# Binding a DUF2750 domain with a loop and two helices

The binder covers a mixed surface on its target, a DUF2750 domain-containing protein: an exposed strand edge, neighboring helices, and aromatic side chains set among many acidic ones. It is a 65-residue minibinder, with an N-terminal loop followed by two helices.

Target sequence: MNETHQALLEFANKIKQSQTMWGLTADEAEEDWVVVDSQEFENTEVLLVWSSQQAAQATCTDEWADYKPTSIPVAEYFDFWLEELGKDGVRIGTDWQDDQHNTEAEMVELARVLVESGVYQDQ

Starting binder: SRRRRFEGMAEARNNWSPEYRERSKQNQAALLREARKEGDTLLAARLESVLRRKFGMTPEELAAQ

The predicted pose of the binder on its target:
């Protein structure tokens, strides 16, 4: 098991009870989601998600103070996000902290971990 | 730290045309085909469930992927 896989398992375990992860948006229309440039690949965006509302809120400082934690339910990750962003090569960054080496992965890799760990179950 | 917005979500959430729906279905089906190719059987089963629930795919259509 590599470091990325271990980090995704830890993330999955943290969201198992809530059944949601948290991104950041600028408004209630949920149109402007925060991404960063990949630390690993050129011309690649990373969608930032956190395992709790509080963890996401802690990153909303300085120029990002007007952003807010916005829920991405695990079911919606599978029903919408995986296909919609994955088709464009967008990656997922879990529990991101600025100016550090962070975990990022293909969106399908997080989906695999969520299923294998039992976090995402068939309705 | 270099954060920016991702604009694609607005179009996806506001566009419910037959053409958009069909493209989304084909993209989801491609995810299923890739999971099957990689031997990711649990992931494939969940992706089948998405296609069935979201797009009404029949067992025959799912098997043909």
């Amino acid at each position: 098991m590599n470091e990325t896989h271990q980090a995704l398992l830890e993330f999955a375990n943290k969201i198992k009870q809530s059944q949601t992860m948290w991104g950041l948006t600028a408004d209630e229309a949920e149109e402007d989601w925060v991404v960063v440039d990949s630390q690993e690949f050129e011309n690649t965006e990373v969608l930032l998600v956190w395992s709790s509302q509080q963890a996401a809120q802690a990153t909303c400082t300085d120029e990002w103070a007007d952003y807010k934690p916005t829920s991405i339910p695990v079911a919606e990750y599978f029903d919408f996000w995986l296909e919609e962003l994955g088709k464009d090569g967008v990656r997922i960054g879990t529990d991101w902290q600025d100016d550090q080496h962070n975990t990022e992965a293909e969106m399908v890799e997080l989906a695999r971990v969520l299923v294998e760990s039992g976090v995402y179950q068939d309705q | 730290s270099r954060r920016r917005r991702f604009e694609g979500m607005a179009e996806a959430r506001n566009n419910w045309s037959p053409e958009y729906r069909e493209r989304s279905k084909q993209n989801q089906a491609a995810l299923l085909r890739e999971a099957r190719k990689e031997g990711d059987t649990l992931l494939a089963a969940r992706l089948e469930s998405v296609l069935r629930r979201k797009f009404g795919m029949t067992p025959e259509e799912l098997a043909a992927q």

All structures here are modeled, so every effect on binding is a prediction rather than a measurement. Each design makes replacements in the reference, the best binder so far, which is initially the starting sequence.

## The binder helices against the target helices

Q28R with L31M gives a large predicted loss. In the reference, binder Q28 and L31 lie against target E83, and L31 also meets target L82. The new binder cannot be placed reliably, so its contacts offer no explanation.

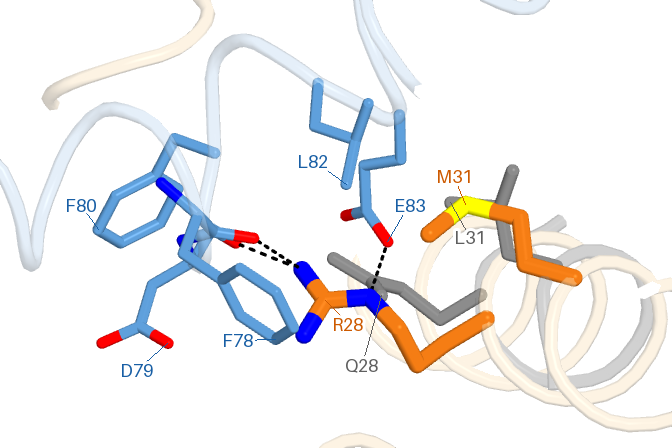
Q28R and L31M near target L82 and E83, with old side chains gray, new ones orange and target residues blue. Only one of the repeated predictions is pictured each time, with dashes for its possible hydrogen bonds; the text counts only contacts that most of the models share.

D40E with V50L ranks about level with the reference, which stays. The longer acid keeps the salt bridge to target R112, and leucine covers target F78 as valine does. Both replacements preserve the local chemistry.

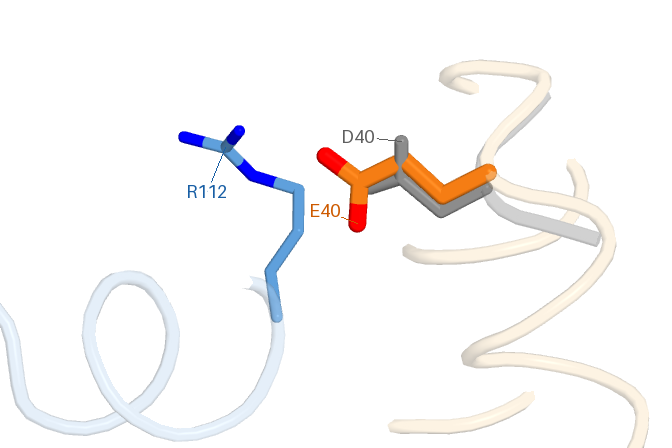
D40E beside target R112.

S24K with Q28K scores far below the reference. The lysines form salt bridges with target E83, which the original residues already contact, but the binder shifts and its R4 loses backbone pairing with target V35. Local charge matching may come at the expense of the distant loop.

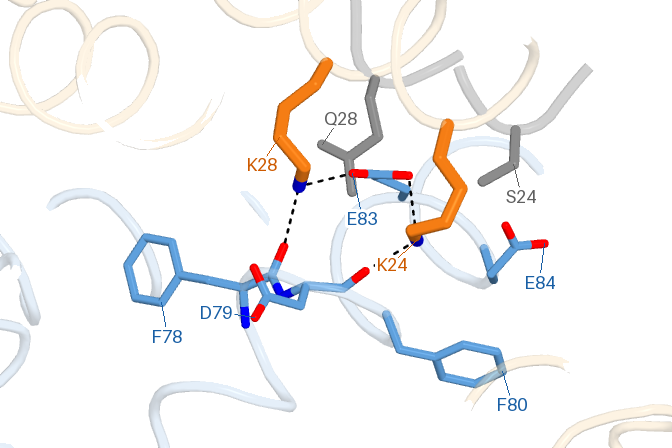
S24K and Q28K near target F78, D79 and E83.

Q28H with R46A ranks higher and becomes the reference. Histidine stays against target E83 and adds hydrogen bonds to the backbone of target F78 and D79. Alanine keeps contact with target Y120 while giving up V115 and D122. The new bonds plausibly help, though neither replacement is tested alone.

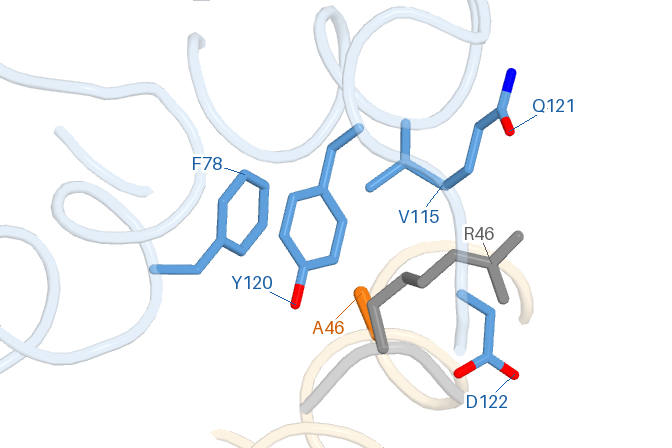
R46A near target V115, Y120 and D122.

## The N-terminal loop along the strand edge

R2Y with A12G brings a predicted gain and is carried forward. Binder position 2 only grazes target V35 through D37 with either side chain, and glycine largely withdraws from target F80. Nearby, the backbones of binder G8 and A10 gain hydrogen bonds to target D32 and E31, respectively. Glycine's flexibility may let the loop settle differently.

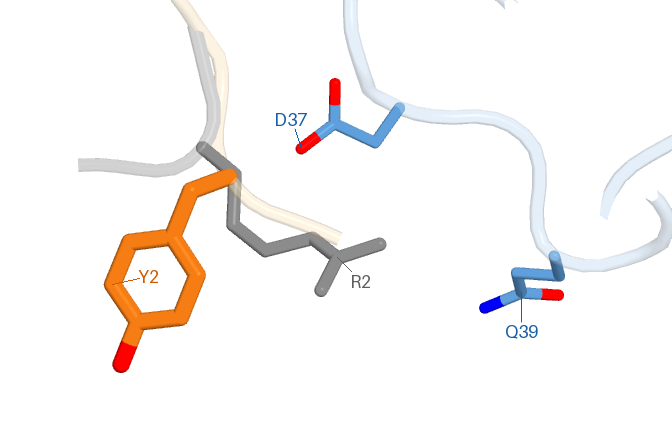
R2Y near target D37 and Q39.

R13P with L31M is strongly disfavored by the calculation. Binder R13 forms salt bridges with target E30 and E76 and bonds to the backbone of target S71. Proline holds no lasting contact, and the binder moves. Methionine keeps leucine's partners, making the missing arginine the likelier cause, although L31M also appears in an earlier large loss.

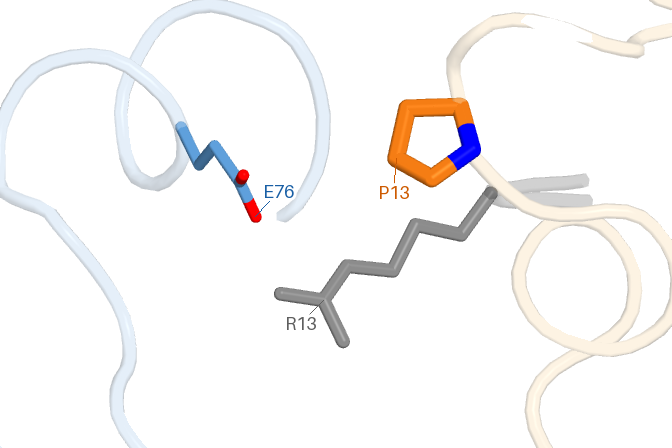
R13P near target E76, with the old binder overlaid on the new pose.

G8A with M9I ranks lower. Backbone hydrogen bonds from binder G8 to target D32 and from binder M9 to target E31 disappear, although isoleucine finds target W33 and W81. An added methyl group and a β-branched side chain may restrict this turn.

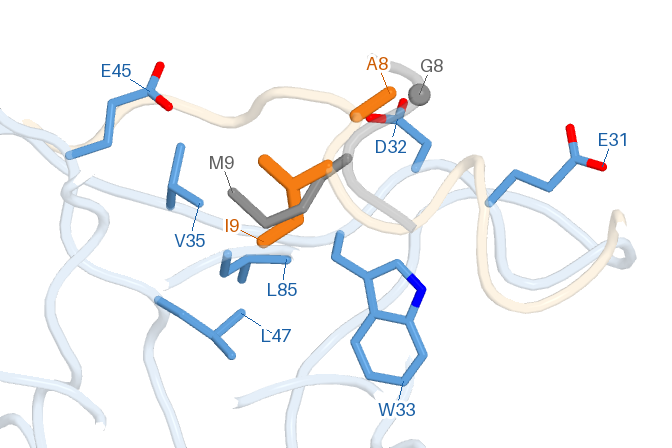
G8A and M9I near target E31, D32, W33 and L85.

R4K with E11K scores below the reference. Binder K4 retains the backbone pairing with target V35 and the salt bridges to target D37 and E45, while binder K11 removes a like-charge encounter with target E31. These contacts do not explain the loss.

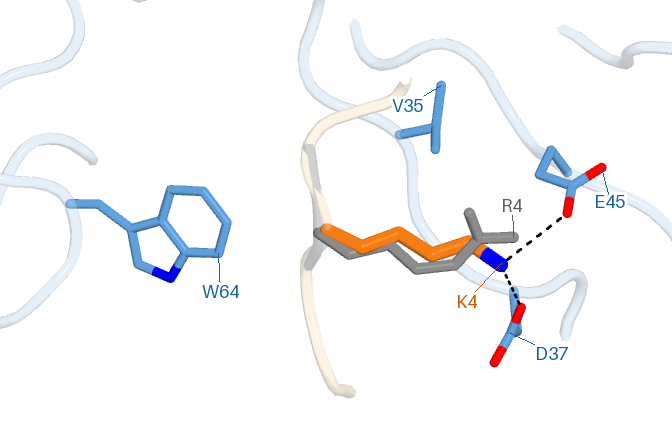
R4K near target V35, D37 and E45.

F6Y with L42R is favored by the calculation, and both replacements enter the reference. Tyrosine keeps the backbone pairing with target W33, extends its contacts to target L85 and V90, and hydrogen-bonds to target D88. A ring tipped with a hydroxyl seems suited to this nonpolar patch with an acidic rim. Binder position 42 goes from resting on target E116 to skimming it, and its contribution cannot be separated.

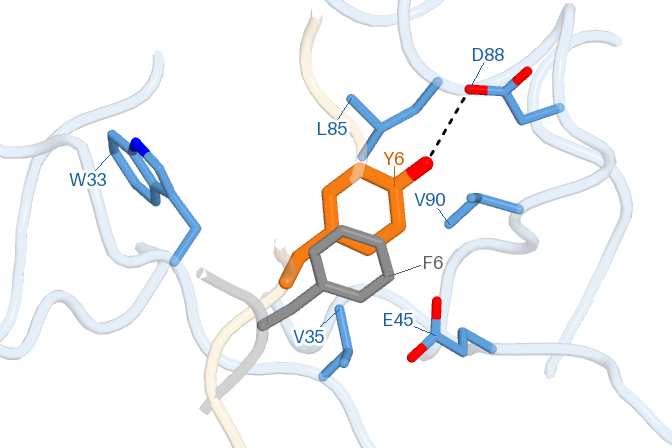
F6Y among target W33, V35, L85, D88 and V90.

R4V with R5L ranks far worse. Valine preserves the pairing with target V35, and leucine reaches target A26, V34 and Y67. However, the arginines' salt bridges to target D32, D37 and E45 vanish, and nonpolar contact apparently cannot compensate.

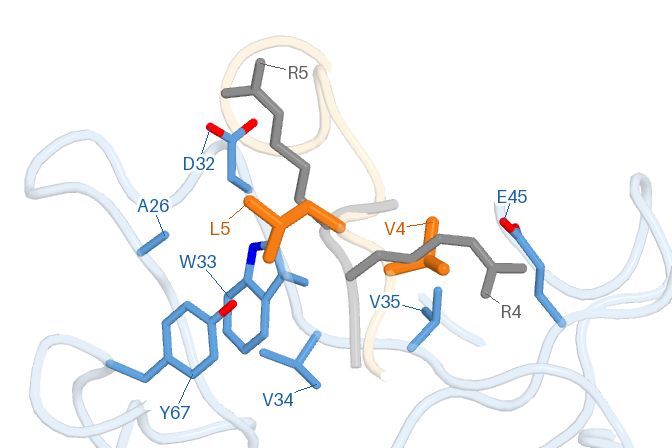
R4V and R5L near target D32, V35, E45 and Y67.

## Across the loop and helix contacts

R4A with V50K produces a large predicted loss. Alanine drops the salt bridges to target D37 and E45, and its backbone pairs with target W33 instead of V35, suggesting a slipped register. Lysine exchanges valine's contact with target F78 for polar bonds to target D79 and Y120.

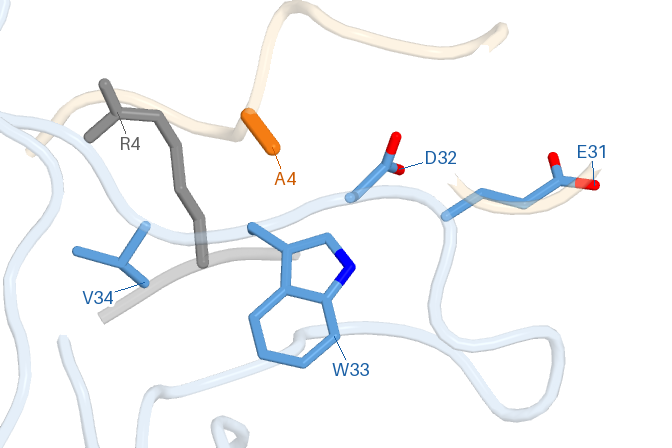
R4A near target D32 and W33, with the old binder overlaid on the new pose.

N27F with L31V ranks much lower. Phenylalanine spreads over target L82, G86 and M107 but gives up asparagine's hydrogen bond to target E83. Valine loses leucine's hold on target L82 and E83, perhaps because it is too short.

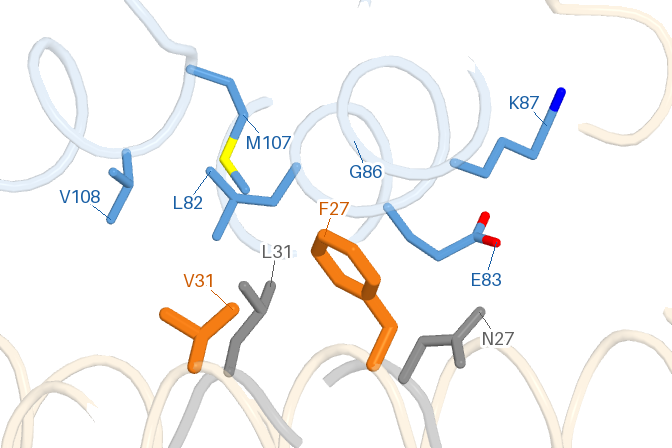
N27F and L31V near target L82, E83 and M107.

The calculation disfavors Y20W with E38D. Tryptophan reproduces tyrosine's hydrogen bond and contact with target E84, whereas aspartate loses glutamate's salt bridge to target R112. The same charge on a shorter side chain probably falls out of reach.

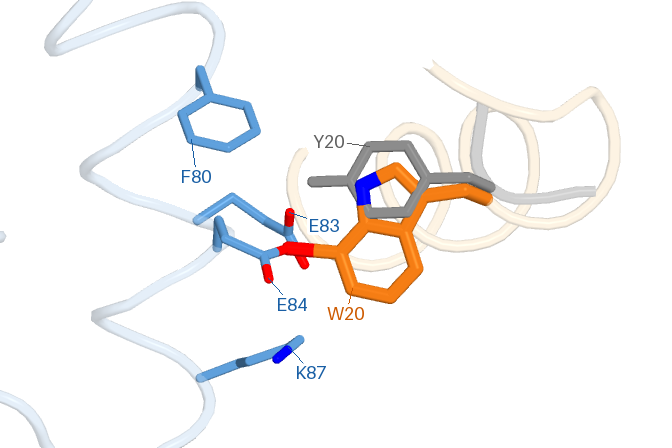
Y20W near target F80, E83 and E84.

R4L with R52P scores far below the reference. Like alanine, leucine loses the salt bridges to target D37 and E45 and pairs with target W33. Proline removes the salt bridge to target D122 and, lacking a backbone NH, may also distort the binder's second helix.

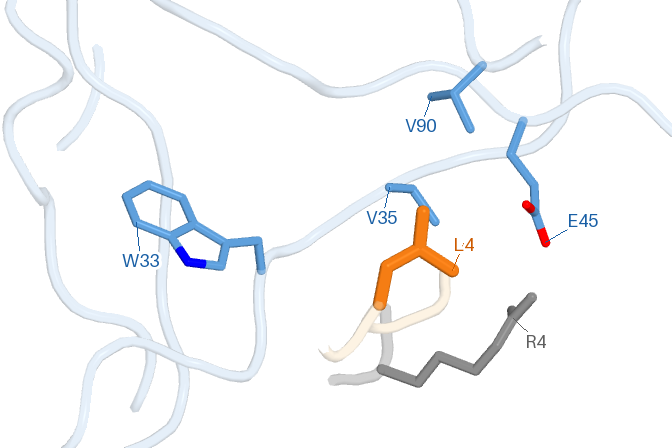
R4L near target W33, V35 and V90, with the old binder overlaid on the new pose.

## The loop's acidic and aromatic partners

R5W with R13F is heavily disfavored. Tryptophan still touches target D32, and phenylalanine lies against target E76, F80 and W81. The salt bridges to target D32, E30 and E76 are gone, suggesting that bulk is a poor substitute for charge here.

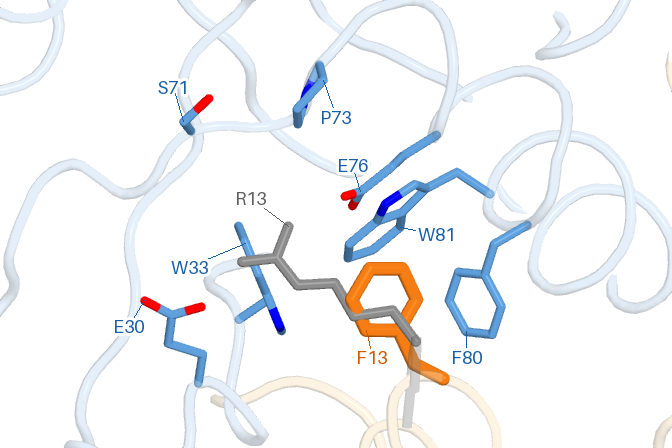
R13F near target E30, E76, F80 and W81.

S1K with A10K ranks far worse. Binder position 1 leaves target V36, and position 10 loses its backbone hydrogen bond to target E84, only brushing target E31. Neither lysine finds a salt bridge. These modest changes do not fully explain so large a loss.

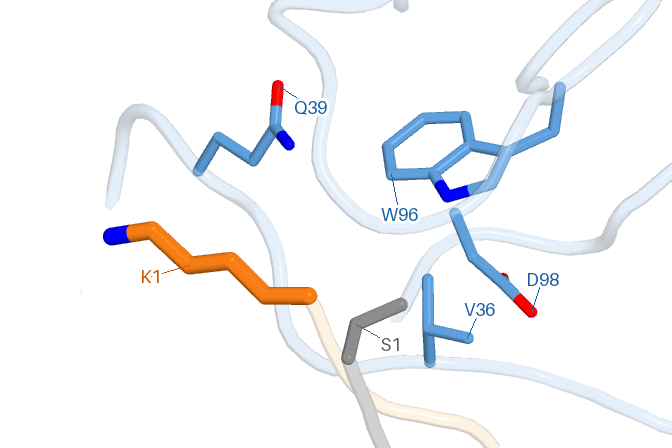
S1K near target V36, W96 and D98.

Y6E with R53K yields a predicted loss. Glutamate keeps the backbone pairing with target W33, but abandons target L85, V90 and D88 and brings negative charge close to target E45. Lysine trades arginine's bonds to target D79 and Y120 for contact with target Q123. Either change could be costly.

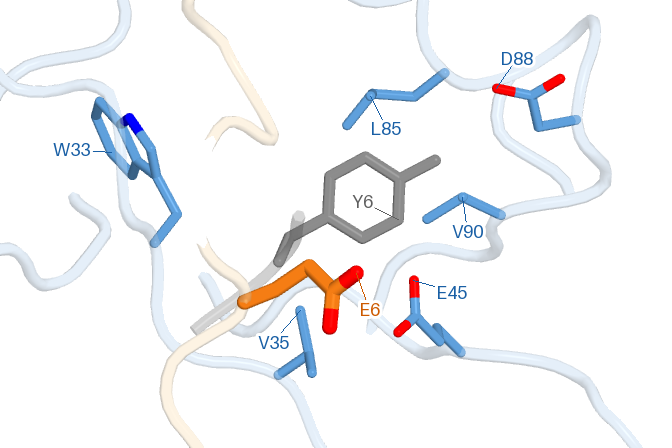
Y6E near target E45, L85, D88 and V90.

Y6F with M9E ranks lower. Phenylalanine moves toward target W81, losing the hydrogen bond to target D88 and the backbone pairing with target W33. Methionine lies among target W33, F80, W81 and L85, of which glutamate retains only F80, plausibly because burying a charge is expensive.

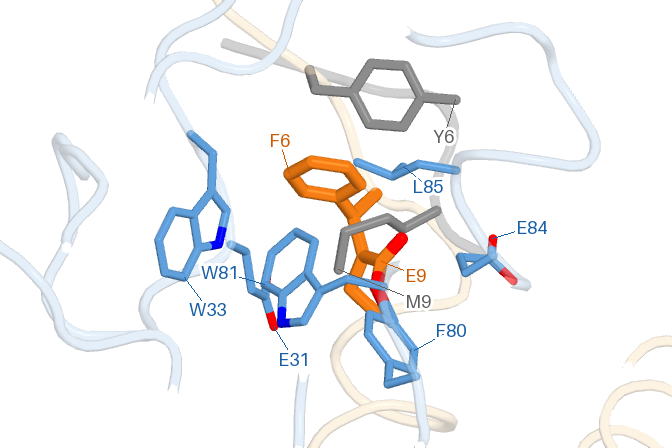
Y6F and M9E near target W33, F80, W81 and L85, with the old binder overlaid on the new pose.

R4E with R5F brings a large predicted loss. Glutamate loses all of arginine's regular contacts, probably repelled by target D37 and E45. The binder shifts, and phenylalanine settles among target F80, W81, E84 and L85 rather than at target D32.

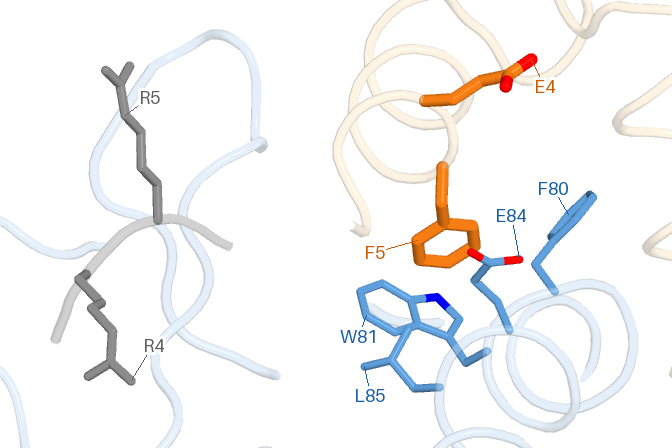
R4E and R5F with target F80, W81, E84 and L85, the old binder overlaid on the new pose.

## The interface as a whole

The best design combines R2Y, F6Y, A12G, Q28H, L42R and R46A. It ranks far above the start, and its interface is predicted with confidence.

Final binder: SYRRRYEGMAEGRNNWSPEYRERSKQNHAALLREARKEGDTRLAAALESVLRRKFGMTPEELAAQ

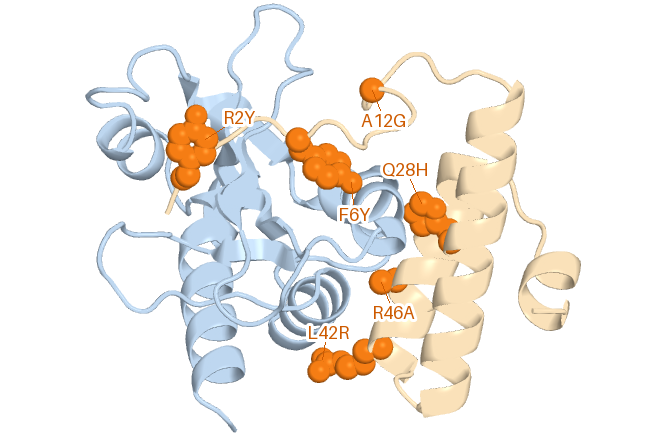
The final complex, with the target pale blue, the binder pale orange and side chains that differ from the start as orange spheres.

The predictions favor a binder loop whose positions 4 and 6 pair with the backbone of target V35 and W33. They favor arginines at binder positions 4, 5 and 13 facing target acids, tyrosine at 6 reaching target D88, and methionine at 9 in the aromatic patch, with glycines at 8 and 12.

Along the binder helices, the favored set includes asparagine at 27, histidine at 28 and leucine at 31 around target E83. It also includes glutamate at 38 for target R112, a nonpolar residue at 50 on target F78, and arginines at 52 and 53 for target D122 and D79.

The predictions disfavor designs that remove the charge at binder positions 4, 5 or 13, put acids at 6 or 9, introduce proline at 13 or 52, or place lysine or arginine at 28. Because the replacements come in pairs, these preferences remain inferences. Even on this acidic surface, positive charge appears useful only where it meets a partner without displacing the loop.